# Designing a minibinder against an Mrr domain-containing protein

The target is a type IV restriction endonuclease Mrr domain-containing protein, or possibly one domain of it.

Target sequence: MRNSSESKEHAELINMMVRHFIGQGARNVRADISGVTTPDVIHGTKQDHVPDLTVDKNGTRIILEAETSSTISDSHTASQWSLFSDAAQKAGGEFHVVVPKGYRGEAQQRATALAIKVHTIWTLS

Starting minibinder, 91 residues: QSSSSSESNLNMLRFFYEQLEEIEEKTGDSDDLSESERATLSLYRNLFREAFGSDAANLFEAAKNSPKSRRELKKYIKKLIEQYEAKLSEQ

Structure prediction before any mutation:
């Protein structure tokens, strides 16, 4: 669960990625921010999750999750990343993560610990 | 990230134009927009201001209130798209 400071940080990460992908010519941008269509639910065997952002870029579906400095190690995050990485792989797409500046290493360590592929880890500049 | 600043701006303008067309398709000539559509225009105003400056941002606010203003915004964006397309073709 996020407090109001973490919710703002989370939303800023999503907003940054929305701007980035729009500028890159991505289509079908869906995101968990006000003013954008919500991404479709992804169904898991144990739990369903809604990703923070999905786009189509150059024919490739990208599923992206934003994590704050305090959520990378949460058990909820493990459930989400495992589901989204698997869904992306099955669709021939990519699973991406965005984290705050300085947290790329922690996110990579988490992906390694979970034995999942994360195509790109973005950081807030 | 391989896009130039002008190419990124053009992609952004095309995105805004397409989104305005989607809003018009859903709302027709209605003066009233849903909360979601209003939030969408607020988001685009902020993105537009960051990329292109504040002069046109008021057009996004006016677009919340009338289909005529939404058509004016579309025309303005189309003019910018044409300017950026011409600029990129000179490179």
């Amino acid at each position: 669960m996020r407090n109001s400071s973490e919710s703002k940080e989370h939303a800023e990460l999503i907003n940054m990625m929305v701007r980035h992908f729009i500028g890159q010519g991505a289509r079908n941008v869906r995101a968990d921010i006000s003013g954008v269509t919500t991404p479709d639910v992804i169904h898991g065997t144990k739990q369903d999750h809604v990703p923070d952002l999905t786009v189509d870029k150059n024919g490739t579906r990208i599923i992206l999750e934003a994590e704050t400095s305090s959520t990378i190690s949460d058990s909820h995050t493990a459930s989400q990343w495992s589901l989204f990485s698997d869904a992306a792989q099955k669709a021939g797409g990519e699973f991406h993560v965005v984290v705050p500046k300085g947290y790329r290493g922690e996110a990579q360590q988490r992906a390694t610990a979970l034995a999942i592929k994360v195509h790109t880890i973005w950081t807030l500049s | 990230q391989s896009s130039s600043s002008s190419e990124s701006n053009l992609n952004m303008l095309r995105f805004f134009y397409e989104q305005l067309e989607e809003i018009e398709e859903k709302t027709g000539d209605s003066d009233d927009l849903s909360e979601s559509e209003r939030a969408t225009l607020s988001l685009y105003r902020n993105l537009f201001r960051e990329a292109f400056g504040s002069d046109a941002a008021n057009l996004f606010e006016a677009a919340k209130n009338s289909p005529k203003s939404r058509r004016e915004l579309k025309k303005y964006i189309k003019k910018l798209i044409e300017q950026y397309e011409a600029k990129l073709s000179e490179q």

The site combines a target helix, carrying Arg19, His20, Ile22, Gly23 and Gln24, with loop residues that include Gly25 and the stretch from Ile33 to Thr37. All structures and binding outcomes here are computational estimates, and none has been measured.

At the start, binder helix 1 places Ser8 and Asn11 against target Gly23, and Met12 and Phe15 against target Ile22. Helix 2 meets target Ser34 and Gly35 with Ala39 and Thr40, and reaches target Arg19 with Leu47 and Glu50. Each design is compared with the parent sequence, meaning the best one so far. Residues belong to the binder unless marked as the target's.

## The target helix and its neighbouring loop

Grafting Ser8Phe and Glu35Lys onto the parent sequence leaves its predicted grip about the same. Ser8 rests against target Gly23, and the larger phenylalanine also reaches target Arg19. Nearby, Met12 picks up target Gly23 while Phe15 loses target Val29. Position 35, on helix 2, makes no lasting contact with either charge. The pair is not carried forward.

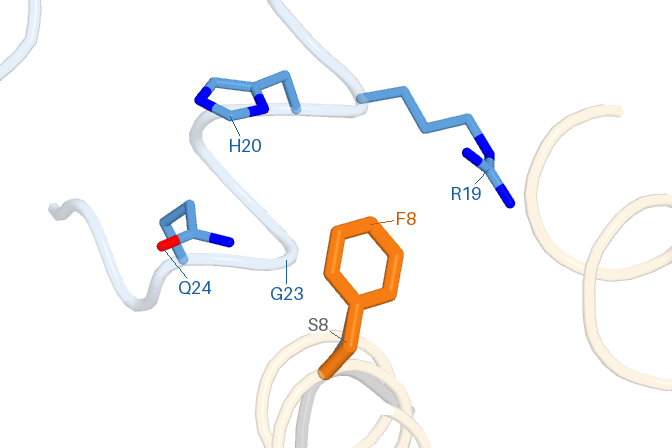
Ser8Phe beside target Arg19, His20, Gly23 and Gln24, with the old side chain in gray, the new one in orange and target residues in blue. Each close-up shows one of several predicted models, with close polar atoms joined by dashes; only those that persist from model to model count as bonds in the text.

Here's the takeaway for Ala39Gly: predicted binding deteriorates. The alanine methyl sits against target Ser34, and without it the binder has no reliable placement. Glycine both removes that packing and makes a helix more flexible, so either effect could be responsible. Ala39 stays.

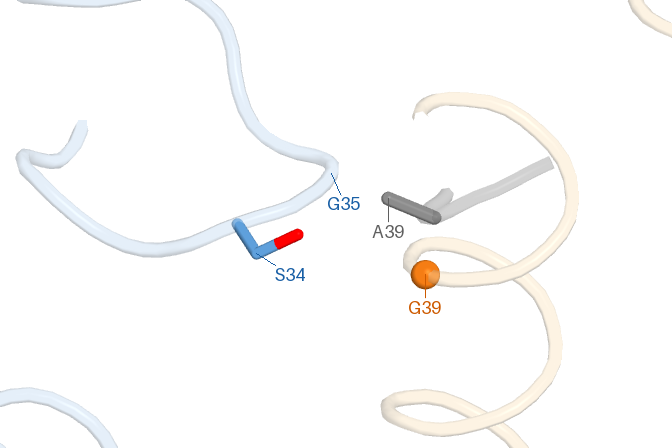
Ala39Gly next to target Ser34 and Gly35.

The design with Phe15Met and Leu47Phe shows much poorer computed binding. In the parent sequence, Phe15 covers target Ile22 and Val29, and Leu47 lies against target Arg19. The variant finds no convincing docked arrangement. Losing a flat ring on helix 1 or crowding the arginine with a new ring on helix 2 could each do harm, and this design cannot separate them.

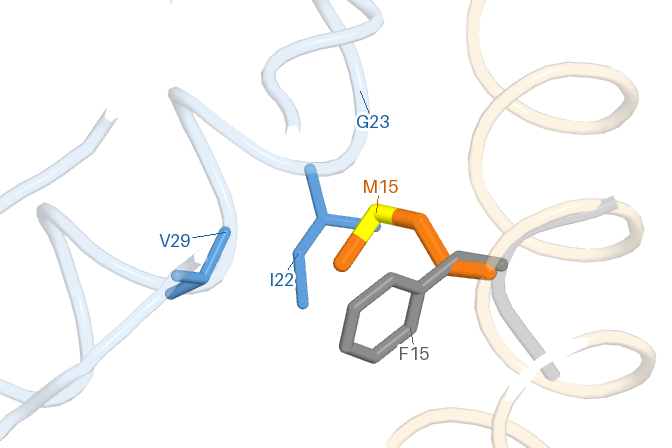
Phe15Met, overlaid on the parent's pose, with target Ile22, Gly23 and Val29.

Owing to Glu50Val, the modelled complex weakens. Glu50 forms a salt bridge with target Arg19, whereas valine only packs against it. Met12 also gains target Gly23, and Phe15 loses target Val29. It is tempting to blame the missing charge pair, but valine also branches close to the backbone, which suits helices poorly and may be the real cost. Glu50 is retained.

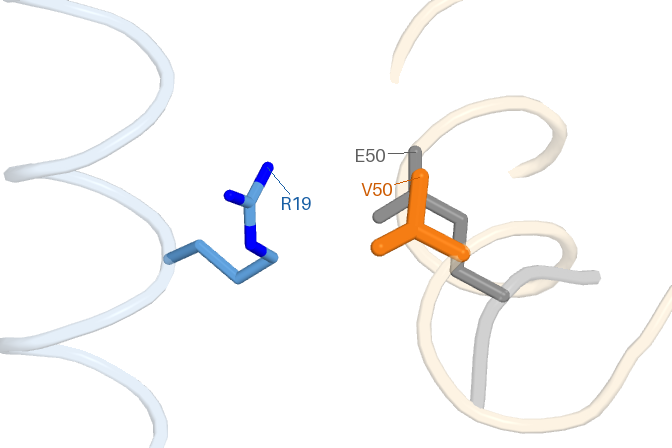
Glu50Val facing target Arg19.

Grafting Ser8Phe alone onto the parent sequence improves its predicted grip, and the swap is kept. The ring retains serine's contact with target Gly23 and adds target Arg19, with the same shifts at Met12 and Phe15 as before. A glycine leaves a flat, exposed patch on a helix, and an aromatic ring can plausibly cover it while leaning on the arginine's long side chain. The comparison suggests that Glu35Lys cancelled this benefit earlier, although the contacts don't show how.

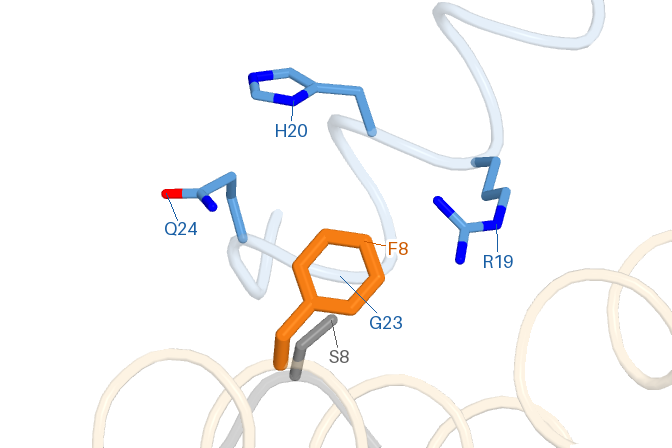
Ser8Phe among target Arg19, His20, Gly23 and Gln24.

## Around target Ile22 and along binder helix 2

For Phe15Tyr with Ser36Gln, the takeaway is that predicted binding improves. Phe15 now touches only target Ile22, and tyrosine keeps that contact while recovering target Val29. Ser36 has no persistent partner, but the longer glutamine grazes target Gly35 and Thr37. Tyrosine preserves the aromatic surface and adds a polar tip, which may suit the border between helix and loop. Either swap could supply the gain, and both join the parent sequence.

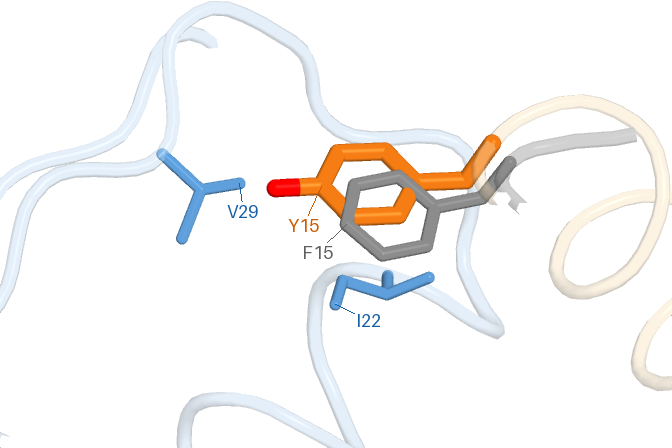
Phe15Tyr against target Ile22 and Val29.

The Arg45Met variant shows essentially unchanged binding in the prediction. Neither side chain engages the target from this spot on helix 2, so trading a positive charge for a hydrophobic chain seems to matter little. Arg45 stays.

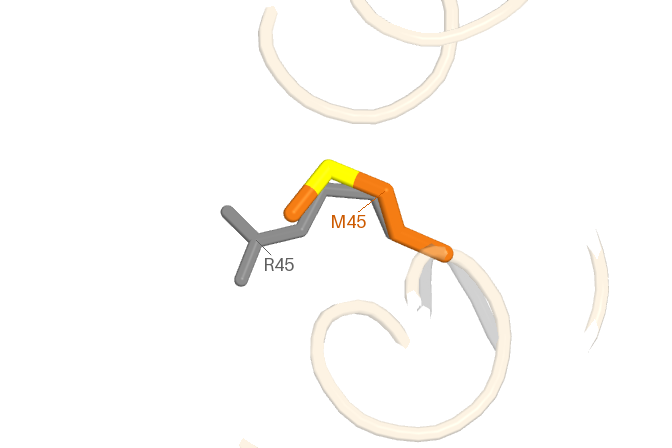
Arg45Met, with no target residue near enough to draw.

With Ser3Arg and Glu50Tyr, the modelled complex stays about as strong as before. Ser3, early in helix 1, brushes target Gln24, and arginine loses that light contact. Tyr50 gives up the salt bridge to target Arg19 and forms nothing steady in its place. Unless the swaps offset each other, that bridge is dispensable, which argues against charge loss as the whole explanation for valine. Neither swap is adopted.

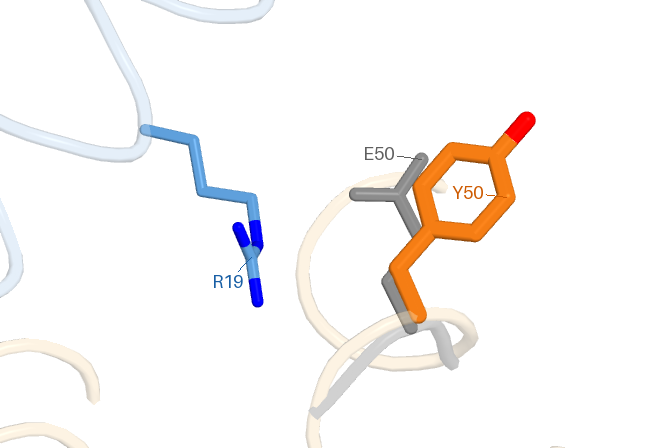
Glu50Tyr near target Arg19.

Putting Ala39Leu and Glu50Asp into the parent sequence leaves its expected grip much the same. Ala39 only skims target Ser34 and Gly35 here, while leucine settles against that serine. Aspartate keeps the negative charge but is one methylene shorter, and it loses hold of target Arg19. A small gain may balance a small loss, or both swaps may be nearly neutral. The parent sequence stands.

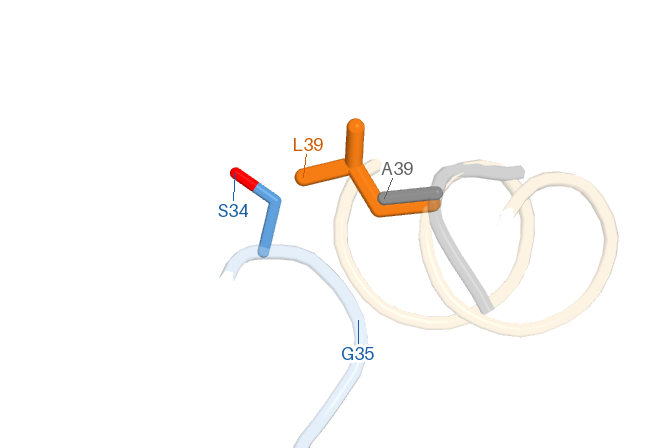
Ala39Leu beside target Ser34 and Gly35.

## The binding face of helix 1

Here's the takeaway for Tyr15Lys: predicted binding deteriorates sharply. Tyrosine lies across target Ile22 and Val29, and the lysine variant has no dependable bound position. A flexible, charged chain is probably a poor cover for those hydrophobic residues, where both phenylalanine and tyrosine offer a broad ring. Tyr15 stays.

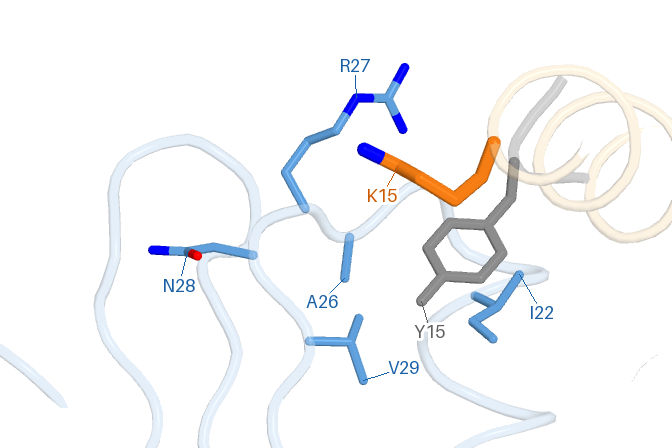
Tyr15Lys, overlaid on the parent's pose, near target Ile22, Arg27 and Val29.

The design carrying Met12Phe and Ala39Asn shows poorer computed binding and is dropped. Phe12 keeps methionine's contacts with target Ile22 and Gly23 and adds target Arg19, but Phe8 loses its own contact with that arginine. Asn39 replaces alanine's light touch on the loop with a hydrogen bond to target Ser34. The two rings may compete for space, or asparagine may sit poorly in the helix. Either way, new contacts at the swapped positions do not guarantee a better interface.

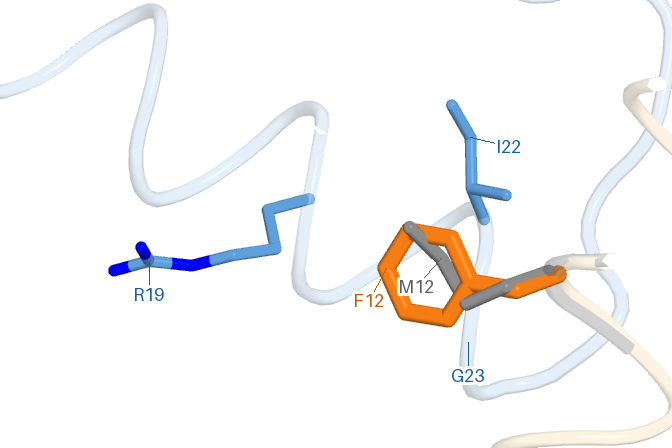
Met12Phe with target Arg19, Ile22 and Gly23.

Owing to Asn11Ile and Gln36Thr together, the modelled complex weakens greatly, and no clear binding mode remains. Asn11 packs against target Gly23 and Gly25 and hydrogen bonds to the backbone of the former, a bond that an isoleucine side chain cannot make. Gln36 has only glancing contact with target Gly35 and Thr37. That makes position 11 the likelier culprit, though the pair leaves it unproven.

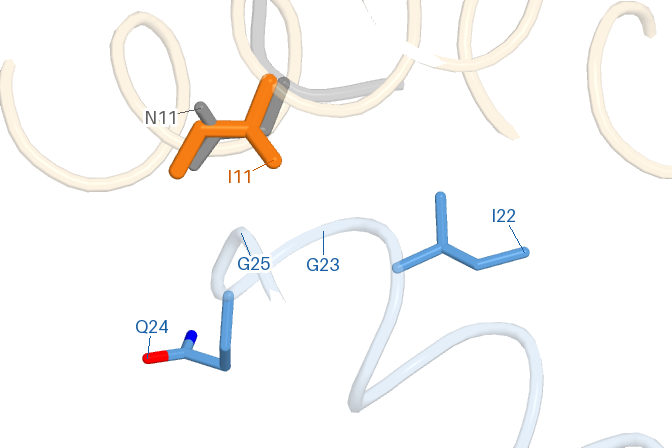
Asn11Ile, overlaid on the parent's pose, with target Ile22, Gly23, Gln24 and Gly25.

Grafting Ser3Tyr onto the parent sequence greatly loosens its predicted grip. Serine only just reaches target Gln24, yet the tyrosine variant cannot be placed with any certainty. The contacts don't explain so large an effect, and size alone is an unconvincing answer because arginine was tolerated here alongside Glu50Tyr. Ser3 stays.

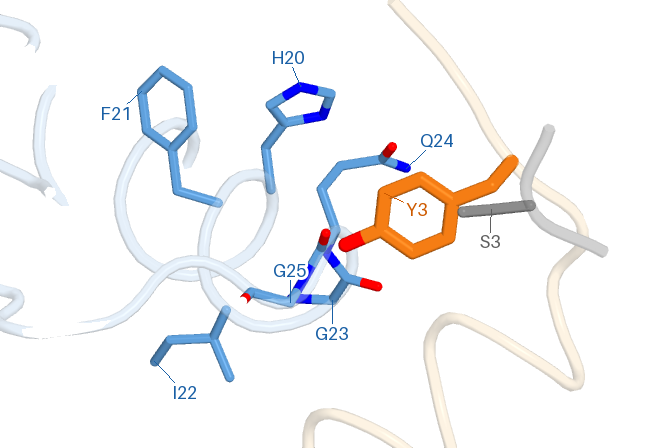
Ser3Tyr, overlaid on the parent's pose, beside target His20 through Gly25.

For Phe8Leu, the takeaway is that computed binding falls steeply. In the current parent sequence, Phe8 spans target Arg19, His20 and Gly23, and with leucine the docking becomes uncertain. Hydrophobicity alone is apparently not enough. Since the small serine also supports a bound arrangement in the starting design, shape may be the issue, with branched leucine fitting badly where a flat ring lies comfortably.

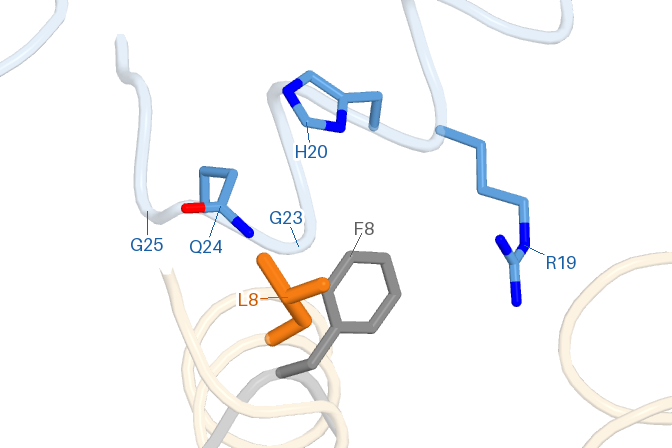
Phe8Leu, overlaid on the parent's pose, near target Arg19, His20 and Gly23.

## Target Arg19, Ile22 and the Gly35 loop

The Ala51Thr variant shows better predicted binding and becomes the parent sequence. Ala51, on helix 2, has no stable contact with the target, whereas threonine brings a hydroxyl and hydrogen bonds to target Arg19. Neighbouring Glu50 now packs against that arginine too. The likely benefit is a snugger polar setting for a side chain that Phe8 already touches from the other helix.

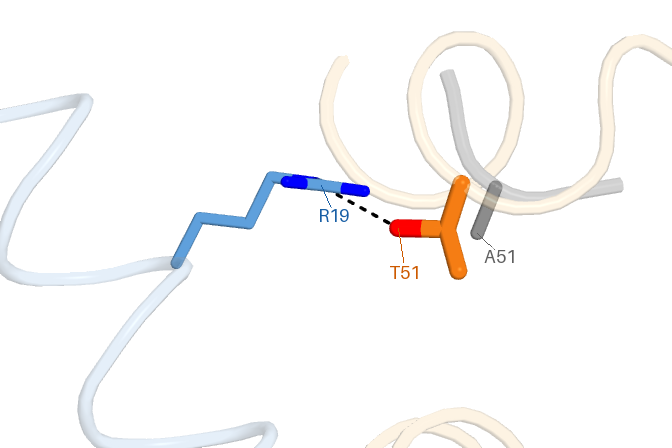
Ala51Thr next to target Arg19.

With Asn9Gln and Thr40Ala, the modelled complex strengthens, and both swaps are carried forward. Position 9 on helix 1 makes no sustained contact before or after. Ala40 gives up threonine's hydrogen bond to the backbone of target Gly35 but still packs there, while Met12 trades target Gly23 for target Arg19. Alanine and glutamine both favor helices more than the residues they replace, which may outweigh the lost bond. The contacts alone don't account for the gain or assign it to either swap.

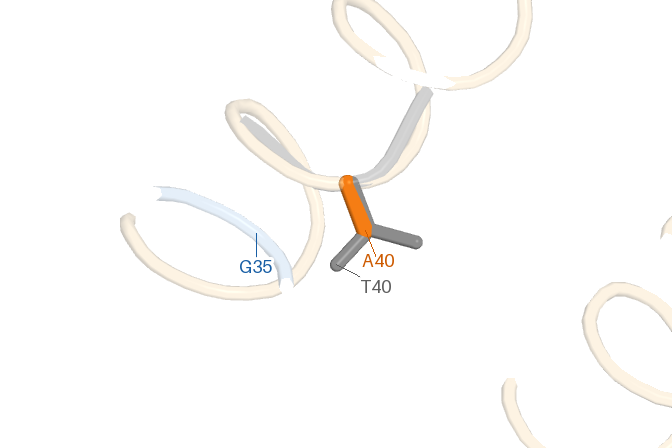
Thr40Ala against target Gly35.

Adding Met12Lys and Ala39Ile to the parent sequence severely loosens its expected grip, leaving no trustworthy bound arrangement. Met12 lies against target Arg19 and Ile22, so lysine would put a positive charge beside both another positive charge and a hydrophobic side chain. Isoleucine adds branched bulk where Ala39 meets target Ser34. The earlier tolerance of leucine at 39 points toward lysine as the problem, but isoleucine has a different shape and may contribute.

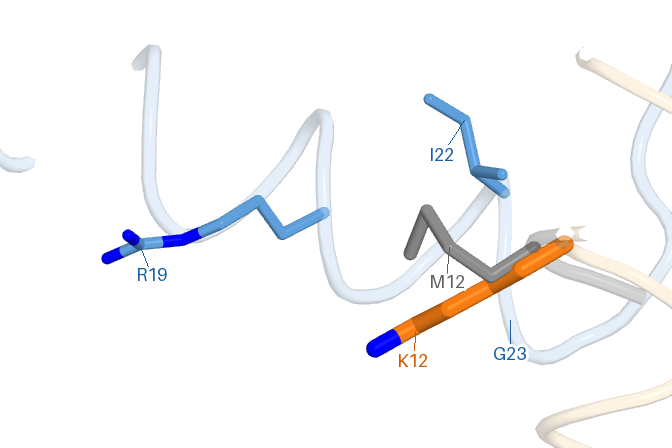
Met12Lys beside target Arg19, Ile22 and Gly23.

Here's the takeaway for Met12Asp with Tyr15Arg: predicted binding deteriorates badly. Both parent residues cover target Ile22, with Met12 also touching target Arg19, and the variant has no well-defined position on the target. Aspartate might look like a natural partner for that arginine, but the two swaps together probably strip the isoleucine of its nonpolar cover. Neither is kept.

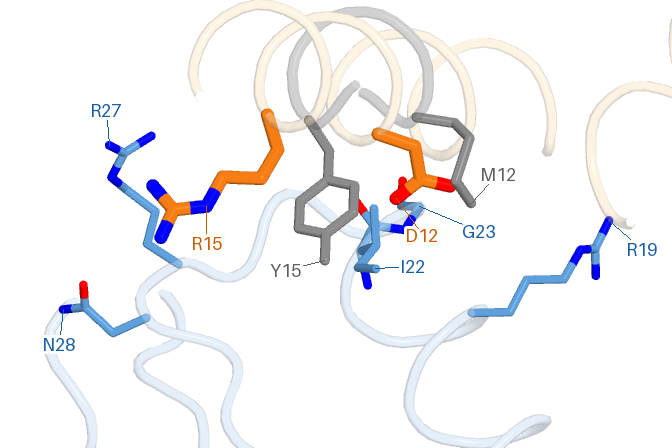
Met12Asp and Tyr15Arg, overlaid on the parent's pose, with target Arg19, Ile22, Gly23, Arg27 and Asn28.

The design with Glu7Asp and Glu50Asp shows about the same computed binding, so the parent sequence stands. Position 7 on helix 1 grazes target Gly23 with either acid. Asp50 loses the salt bridge to target Arg19 but still packs against it and gains a backbone hydrogen bond with it. Once again, the salt bridge appears replaceable.

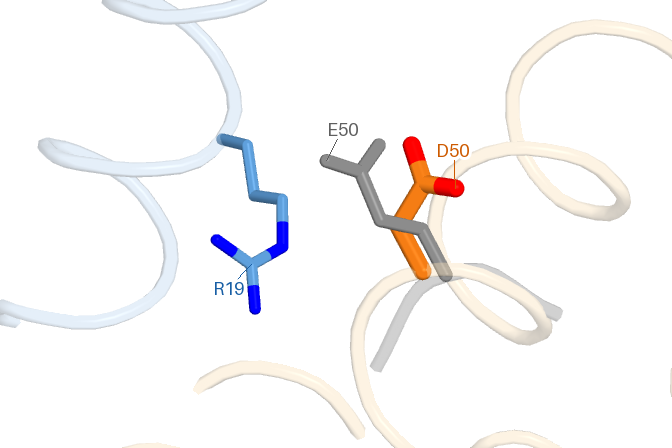
Glu50Asp facing target Arg19.

## The whole interface

The best design overall carries Ser8Phe, Asn9Gln, Phe15Tyr, Ser36Gln, Thr40Ala and Ala51Thr. It is predicted to bind far better than the starting design, and its interface is modelled with confidence.

Final sequence: QSSSSSEFQLNMLRYFYEQLEEIEEKTGDSDDLSEQERAALSLYRNLFRETFGSDAANLFEAAKNSPKSRRELKKYIKKLIEQYEAKLSEQ

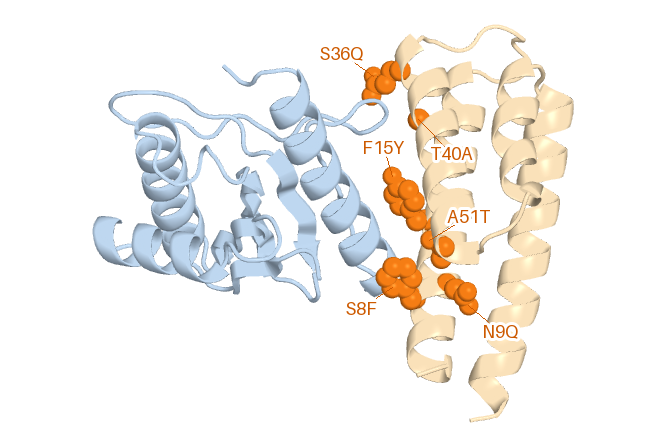
The whole final complex, with the target in pale blue, the binder in pale orange and side chains that differ from the start as orange spheres.

On helix 1, the predictions favor a flat aromatic ring at position 8 over target Arg19, His20 and Gly23, with methionine at 12 and an aromatic residue at 15 covering target Ile22. Asn11 supplies a hydrogen bond to the backbone of target Gly23. Glu18 also forms a salt bridge with target Arg27, although no swap tests its importance.

On helix 2, they favor a hydrogen-bonding threonine at 51, which joins Leu47 and Glu50 around target Arg19. Alanines at 39 and 40 are enough to meet target Ser34 and Gly35, and the untested Leu43 rests on target Ile33. Position 50 is more forgiving, accepting aspartate or tyrosine in paired swaps.

The clearest things to avoid, each predicted to hurt on its own, are leucine at 8, lysine at 15, tyrosine at 3, glycine at 39 and valine at 50. Paired swaps also argue, less directly, against a charge at 12 or the loss of the polar side chain at 11. Overall, the predictions favor a binder that covers the target helix with well-shaped nonpolar side chains and offers polar partners to target Arg19 and the exposed backbone of target Gly23.